Shaping a nanobody against a PemK/MazF family toxin

A tryptophan on a helical turn is the most distinctive residue of the site considered here, offering a broad aromatic face and a ring nitrogen that can donate a hydrogen bond. It belongs to the target, a bacterial PemK/MazF family toxin from a type II toxin-antitoxin system. Every structure and outcome below is computed, and none rests on a binding measurement.

Target sequence: MTSRSPSPPAPAPSCLPTSRRKPGPAPWVSTKARPGEVWFADLGLAAKNRPVLVLAVPNENDARSLVVVAPLTSQIRNLRGEVALGPLPWLPKLSAVNVQGLASFDPSYLARKMGQLDSRRLAAVKDALRDLLDL

Starting nanobody: QVQLQESGGGLVQAGGSLRLSCAASGRTSGILRMGWFRQAPGTEREFVAAIFWRVGDTYYADSVKGRFTISIDKAKNTVYLQMNSLKPEDTAVYYCAALVPINRFSPLEYWGQGTQVTVSS

This is the structural model for those sequences.
């Protein structure tokens, strides 16, 4: 037996509590995203990397651990559901939040925190989202 | 299907350095992140460091910041962990891991077999 893996802790995985209460091994991300933050996201092969606004995060006890986001777009067309952000020092291109792009994905796809919207900008996004969802 | 093979573990004196390597093989084109975790006897496996394959962003546990550096060589499908200023508390089995999306909602995790790092006083 090589030094790579001593055999003594093999029974530890058989002693695991139900894995349904904890998603897999320890989280891959050391920081928790919070609502109102803008993160650069990497969705893998087919999807473009892009900034997303975090709108909701899972609670500790949620069985499904997804973040709810709306993407940013630099192609601002002043369409319904676009909320222009104006200049922000941490945002390299003038952008809008596209609430019609509302989506969810695994939090592990959030790569880097870019910044946080102030309360006025976040309120504007929430208003656009309420209008979209007829709430 | 991704297979991960760690190497570079061993015995080192406190204050010393080691570099761990983890080579990925199989269907590696979909890897989103690779990372290192560690587990000391009697403890839960803990996060050490991770890197996003395409964008290159890195993350570190507070206990290793400033001492450990994660990096990749995409041509070799290999992730490295440079461990400097090692302490006895760093003694653990170090596991390489890869995260591969199935879709936007469900990533798969792949794990290596682990490599022992022992830091003596």
């Amino acid at each position: 037996m090589t030094s790579r893996s001593p055999s003594p802790p093999a029974p530890a995985p058989s002693c695991l509590p139900t894995s349904r209460r904890k998603p897999g091994p320890a989280p891959w991300v050391s920081t928790k995203a919070r609502p109102g933050e803008v993160w650069f996201a990497d969705l893998g092969l087919a999807a473009k990397n892009r900034p997303v606004l975090v709108l909701a995060v899972p609670n500790e006890n949620d069985a499904r651990s997804l973040v709810v986001v709306a993407p940013l777009t630099s192609q601002i067309r002043n369409l319904r559901g676009e909320v222009a952000l104006g200049p922000l020092p941490w945002l390299p291109k003038l952008s809008a939040v596209n609430v019609q792009g509302l989506a969810s994905f695994d939090p592990s796809y959030l790569a880097r925190k870019m910044g946080q919207l102030d309360s006025r900008r976040l309120a504007a996004v929430k208003d656009a989202l309420r209008d979209l969802l007829d709430l | 299907q991704v297979q991960l093979q760690e190497s570079g573990g061993g015995l080192v004196q406190a204050g010393g350095s080691l570099r761990l390597s983890c080579a990925a093989s199989g269907r590696t084109s979909g890897i989103l992140r690779m990372g290192w975790f560690r587990q000391a006897p009697g403890t839960e496996r803990e996060f050490v460091a991770a890197i996003f394959w395409r964008v290159g962003d890195t993350y570190y546990a507070d206990s290793v910041k400033g001492r450990f550096t994660i990096s990749i060589d995409k041509a070799k499908n290999t992730v490295y962990l440079q461990m400097n200023s090692l302490k006895p508390e760093d003694t653990a089995v170090y596991y390489c891991a890869a995260l591969v999306p199935i879709n936007r909602f469900s990533p798969l995790e792949y794990w290596g077999q682990g490599t022992q790092v022992t830091v003596s006083s």

Numbering is sequential along each chain and follows no antibody scheme. Initially, target Trp28 lies against binder Arg33, Phe37, Phe47, Ala97 and Leu99 and hydrogen-bonds to binder Glu109. The nanobody's CDR2 loop covers target Phe40, Asp42, Ala111 and Arg112, while CDR3 meets target Asp106 and Tyr109. Each mutant is made from, and compared with, the best design so far, called the parent sequence.

The first mutant changes binder tyrosine 59 to phenylalanine and proline 107 to threonine, and ranks about level with the parent sequence. Losing the hydroxyl removes a hydrogen bond to the target Ala111 backbone. Where proline rested on target Asp106 and Tyr109, threonine only grazes Asp106 and Ser108. The binder shifts and gains packing on target Trp28 and Ser108, which may compensate. Neither swap is kept.

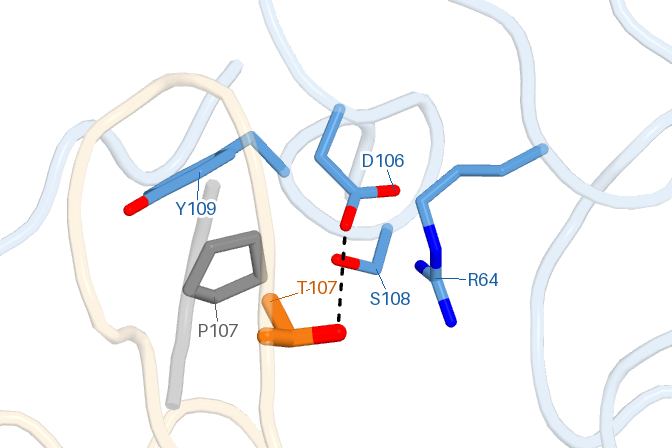
Proline 107 (gray) to threonine (orange), with target Asp106, Ser108 and Tyr109 in blue. Throughout, dashed lines are the polar contacts of just the one model drawn; the description keeps to bonds found in a majority of the models.

Swapping arginine 54 to lysine is predicted to be tolerated, without advantage. The binder moves and loses hydrogen bonds to target Asn49 and the Gly44 backbone, but lysine preserves the salt bridge to target Asp42, suggesting that the charge matters most. Arginine stays.

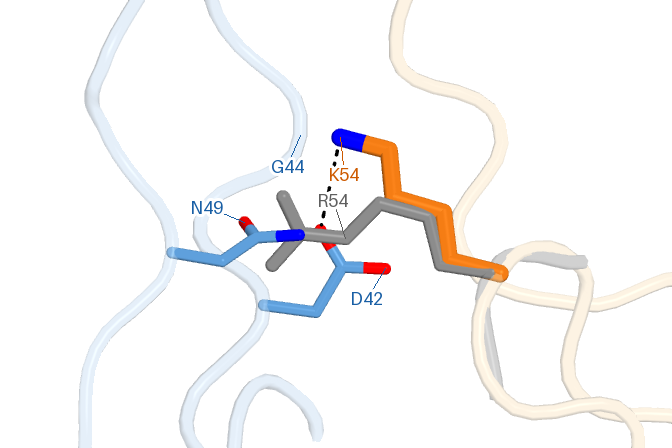
Arginine 54 to lysine near target Asp42, Gly44 and Asn49, with the old binder overlaid on the new pose.

Glycine 35 to lysine, combined with leucine 99 to glutamate, is strongly disfavored by the calculation. In the parent sequence, Leu99 lies against target Trp28 and Gly35 just reaches it. The mutant has no reliable placement, so one can only infer that charged groups suit this largely nonpolar pocket poorly.

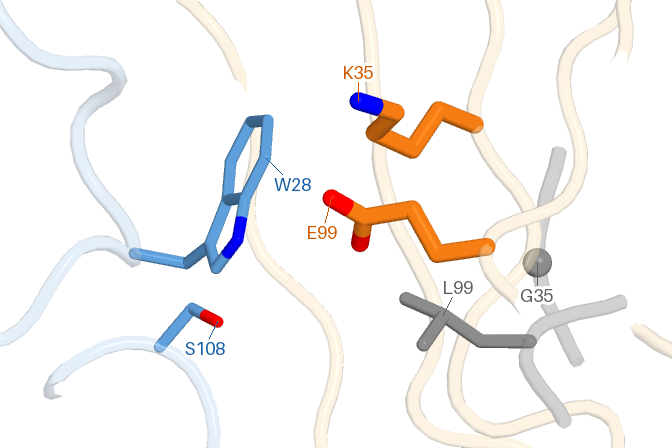
Leucine 99 to glutamate and glycine 35 to lysine, beside target Trp28 and Ser108.

A mutant carrying alanine 98 to arginine and glutamate 109 to phenylalanine ranks lower. Ala98 had only brushed target Trp28, whereas Glu109 accepted a hydrogen bond from it, which phenylalanine cannot replace. That loss is a plausible cause, but the new geometry is uncertain and the bulky arginine may contribute.

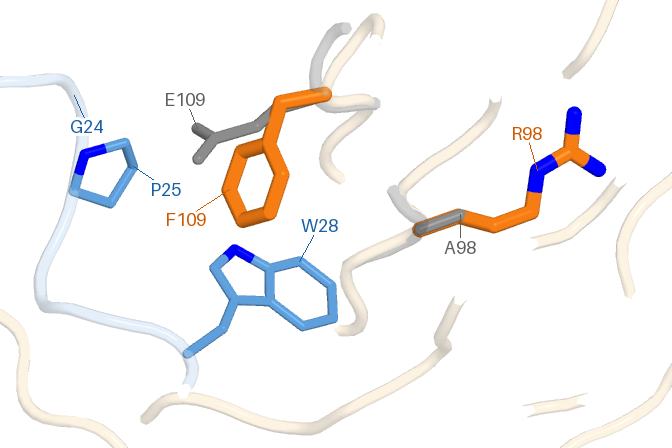
Glutamate 109 to phenylalanine and alanine 98 to arginine, overlaid on the earlier pose near target Pro25 and Trp28.

Changing phenylalanine 52 to threonine together with arginine 104 to glycine is predicted to be severely damaging. The original ring contacts target Asp42, Tyr109, Leu110 and Ala111, and Arg104 pairs its backbone with that of target Asp106. No dependable complex emerges. Threonine offers less surface and glycine may loosen CDR3, but their effects cannot be separated here.

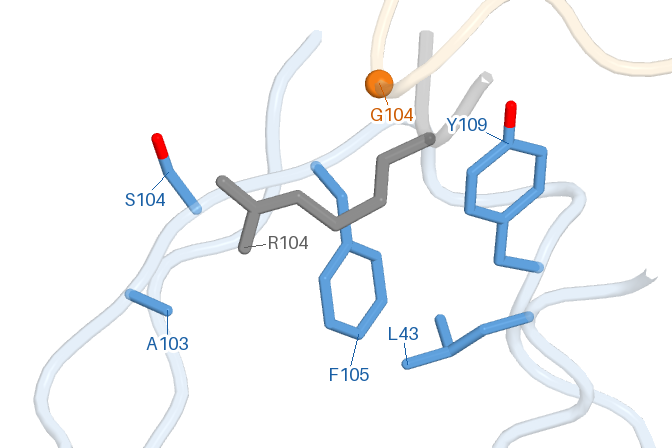
Arginine 104 to glycine, with target Leu43, Ser104, Phe105 and Tyr109.

With phenylalanine 52 to tyrosine and leucine 99 to tyrosine, the nanobody is expected to be a much weaker binder. Both swaps add bulk and a hydroxyl where packing already exists, around target Tyr109 and Ala111 for the former and Trp28 for the latter. Crowding is possible, although the model settles on no arrangement that could show it.

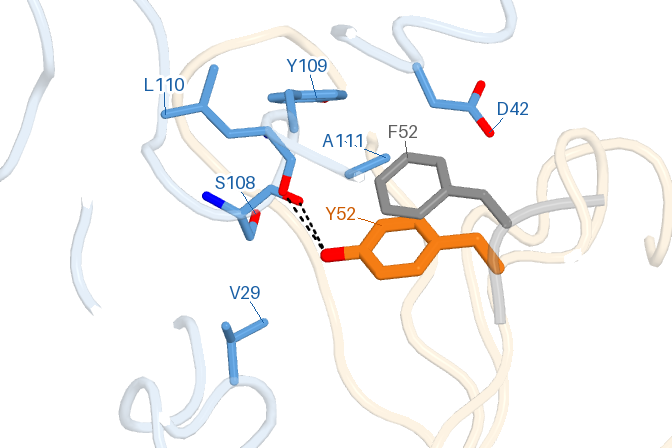
Phenylalanine 52 to tyrosine among target Asp42, Tyr109, Leu110 and Ala111.

The single swap of aspartate 57 to serine is favored by the calculation. A salt bridge to target Arg112 gives way to a hydrogen bond with the target Ala111 backbone, while binder Phe47 gains contact with target Val29, and binder Val55 with Ala111. A small neutral side chain may let CDR2 sit more snugly, and it costs less to strip of water than a carboxylate. This mutant becomes the parent sequence.

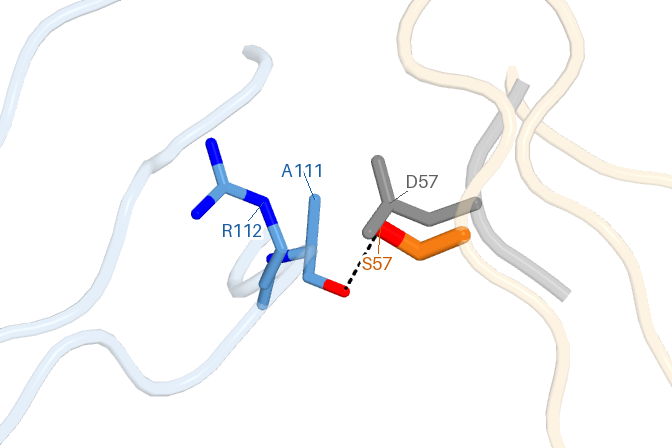
Aspartate 57 to serine beside target Ala111 and Arg112.

On this background, asparagine 103 to isoleucine with tyrosine 110 to threonine ranks far lower. Binder Asn103 had bonded to target Tyr109 through its backbone, and binder Tyr110 had no persistent target contact. The mutant cannot be placed with confidence, and these contacts do not explain so large a fall.

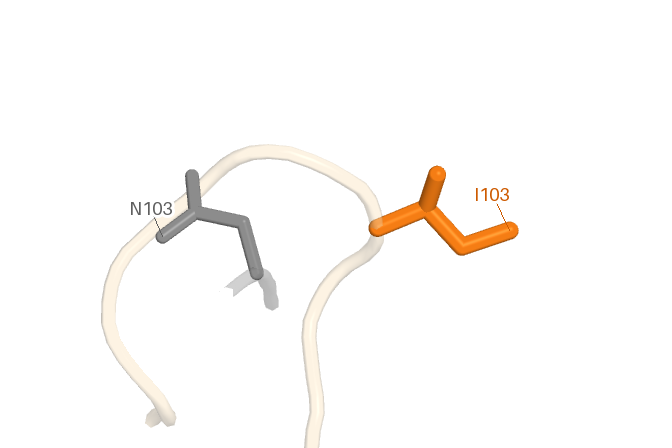
Asparagine 103 to isoleucine, overlaid on the earlier pose, with no target residue near enough to draw.

Alanine 97 to asparagine, paired with proline 107 to glutamate, is heavily disfavored by the calculation. Ala97 had touched target Trp28, and Pro107 had rested on target Asp106 and Tyr109. With no trustworthy structure, the causes are conjectural: asparagine may crowd the tryptophan, and glutamate may repel the aspartate.

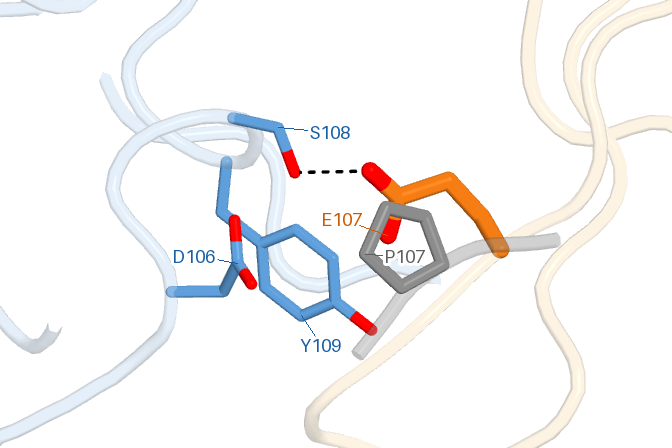
Proline 107 to glutamate near target Asp106, Ser108 and Tyr109.

Swapping arginine 54 to serine and phenylalanine 105 to isoleucine is predicted to be damaging. Serine cannot reproduce the salt bridge to target Asp42, and isoleucine replaces a ring that lay against target Leu66 and Ser104. Either could matter, since the mutant's position on the target is unresolved.

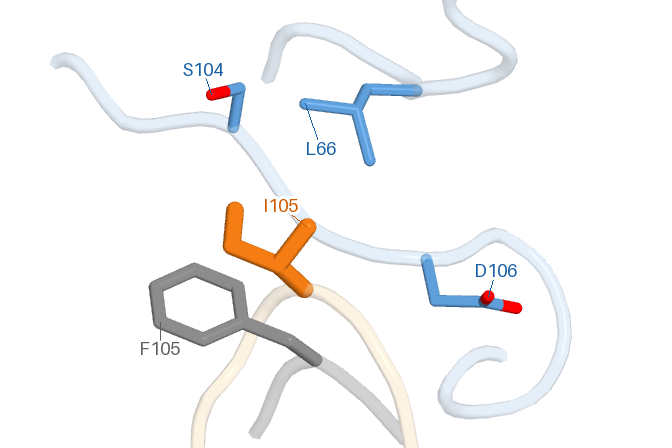
Phenylalanine 105 to isoleucine, with target Leu66, Ser104 and Asp106.

Glycine 35 to tyrosine, on its own, ranks far below the parent sequence. The glycine lies at the fringe of target Trp28, and its replacement leaves no convincing bound arrangement. Taken with the earlier lysine mutant, this suggests that the absence of a side chain leaves room for the tryptophan.

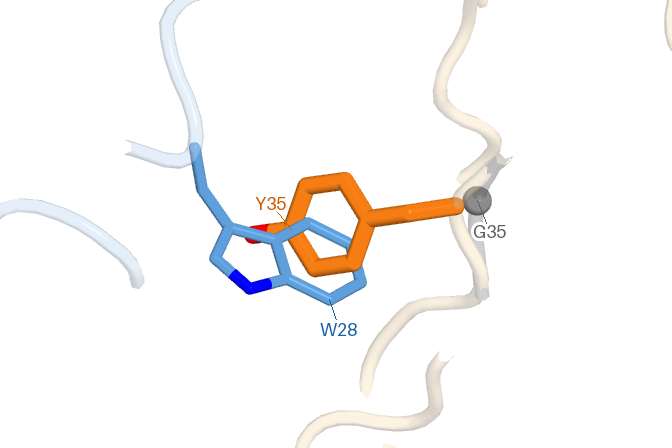
Glycine 35 to tyrosine, overlaid on the earlier pose beside target Trp28.

The mutant combining arginine 54 to serine with serine 106 to arginine is expected to be a weaker binder. Ser54 scarcely reaches target Asp42 and Asn49, giving up the salt bridge and hydrogen bonds, and position 106 loses its backbone bond to target Tyr109. Binder Val55 and Ser57 also release target Ala111, and a new contact between binder Pro101 and target Leu45 apparently fails to compensate. Both Ser54 mutants fit a preference for positive charge there, though neither isolates it.

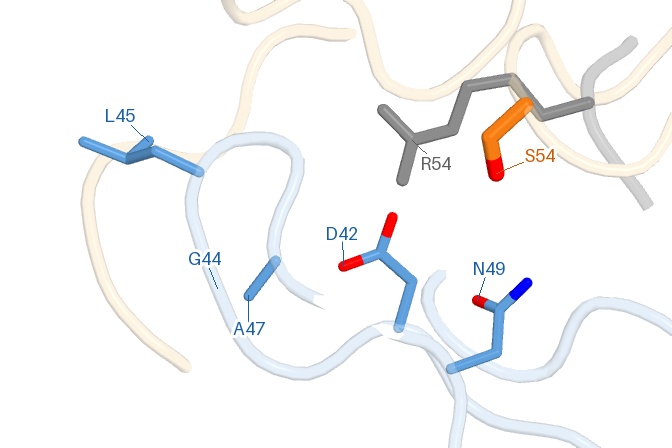
Arginine 54 to serine near target Asp42, Gly44 and Asn49.

Together, leucine 32 to isoleucine and proline 101 to glycine are predicted to be advantageous. Isoleucine keeps the packing against target Asp42 and Tyr109. Position 101 trades its contact with Tyr109 for a main-chain hydrogen bond with target Leu45, perhaps because glycine permits conformations that proline forbids. Binder Arg33 and Ser57 lose their bonds to the backbones of target Trp28 and Ala111, respectively. Neither swap can be credited alone, and both enter the parent sequence.

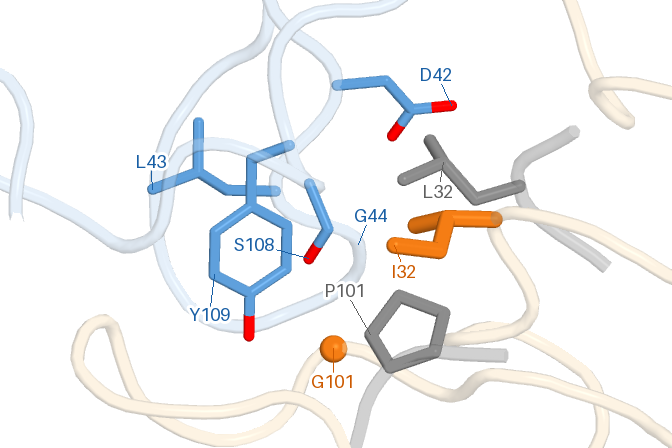
Leucine 32 to isoleucine and proline 101 to glycine, with target Asp42, Leu43, Gly44 and Tyr109.

Leucine 99 to tyrosine, now made alone, ranks lower. Tyrosine still meets target Trp28 and extends to Ser108, and the binder shifts, with Arg54 bonding to target Asn49 and Ser57 to the target Ala111 backbone. These added contacts do not account for the decline; the smaller leucine may simply fit the tryptophan better.

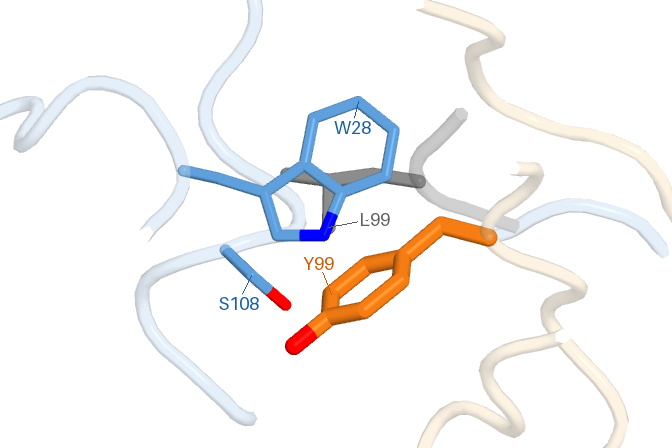
Leucine 99 to tyrosine beside target Trp28 and Ser108.

Serine 29 to arginine, joined with phenylalanine 52 to threonine, ranks higher. Arginine lies against target Leu45, which serine hardly reached. Phe52 by now packs only against target Ala111, and threonine preserves that contact. As the binder repositions, Arg33 and Ser57 bond to the backbones of target Leu110 and Ala111, and Arg54 meets target Phe40, while binder Arg104 lets go of target Ser104, Phe105 and Asp106. Thr52 also appeared in a much lower-ranked mutant, so its effect may depend on context, or the accompanying Gly104 may have caused that fall. Both swaps are kept.

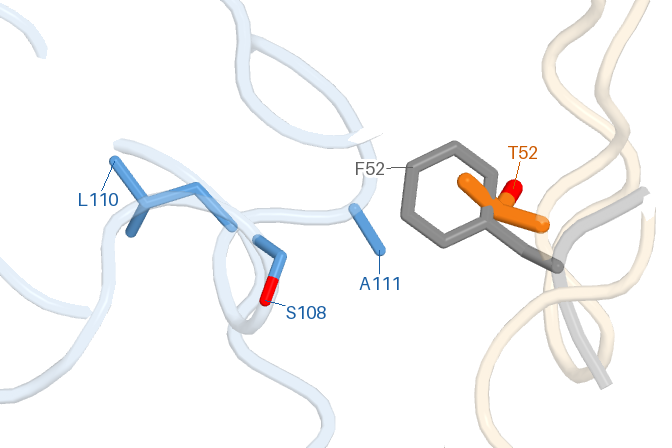
Phenylalanine 52 to threonine near target Ser108, Leu110 and Ala111.

The best design overall thus carries Arg29, Ile32, Thr52, Ser57 and Gly101. It ranks far above the starting nanobody, although its interface is predicted with only moderate confidence.

Final sequence: QVQLQESGGGLVQAGGSLRLSCAASGRTRGIIRMGWFRQAPGTEREFVAAITWRVGSTYYADSVKGRFTISIDKAKNTVYLQMNSLKPEDTAVYYCAALVGINRFSPLEYWGQGTQVTVSS

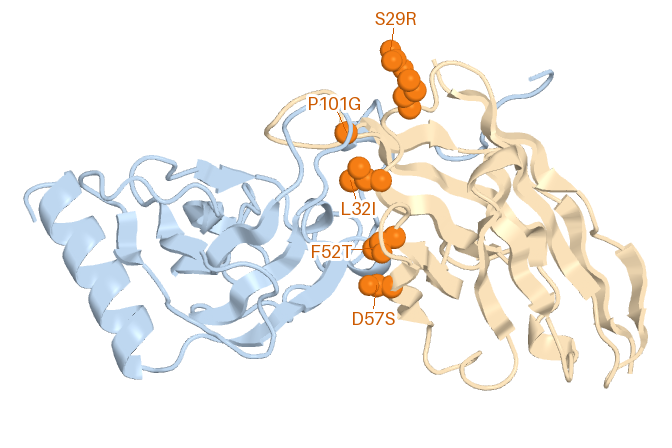
The whole final complex, with the target pale blue, the binder pale orange and side chains that differ from the start as orange spheres.

The predictions favor a binder that holds target Trp28 in a close, largely nonpolar pocket, with aromatic Phe37, compact Ala97, aliphatic Leu99 and the stem of Arg33 around it, Glu109 accepting its hydrogen bond and Gly35 leaving space. In CDR2 they favor a positive side chain at 54 facing target Asp42, nonpolar Val55 against target Phe40, and a small hydroxyl-bearing residue at 57 for the target Ala111 backbone. Position 52 need not be aromatic in the final setting.

Along target Asp42 to Leu45, the favored combination is a long side chain at binder position 29, an aliphatic one at 32 and glycine at 101, each supported only by paired swaps. Target Asp106 and Tyr109 are held by CDR3 backbone hydrogen bonds and binder Pro107. The calculations most directly discourage bulk at 35 and tyrosine at 99. Less certainly, they discourage new charge or polar bulk inside the tryptophan pocket, an acid beside target Asp106, and loss of the positive charge at 54.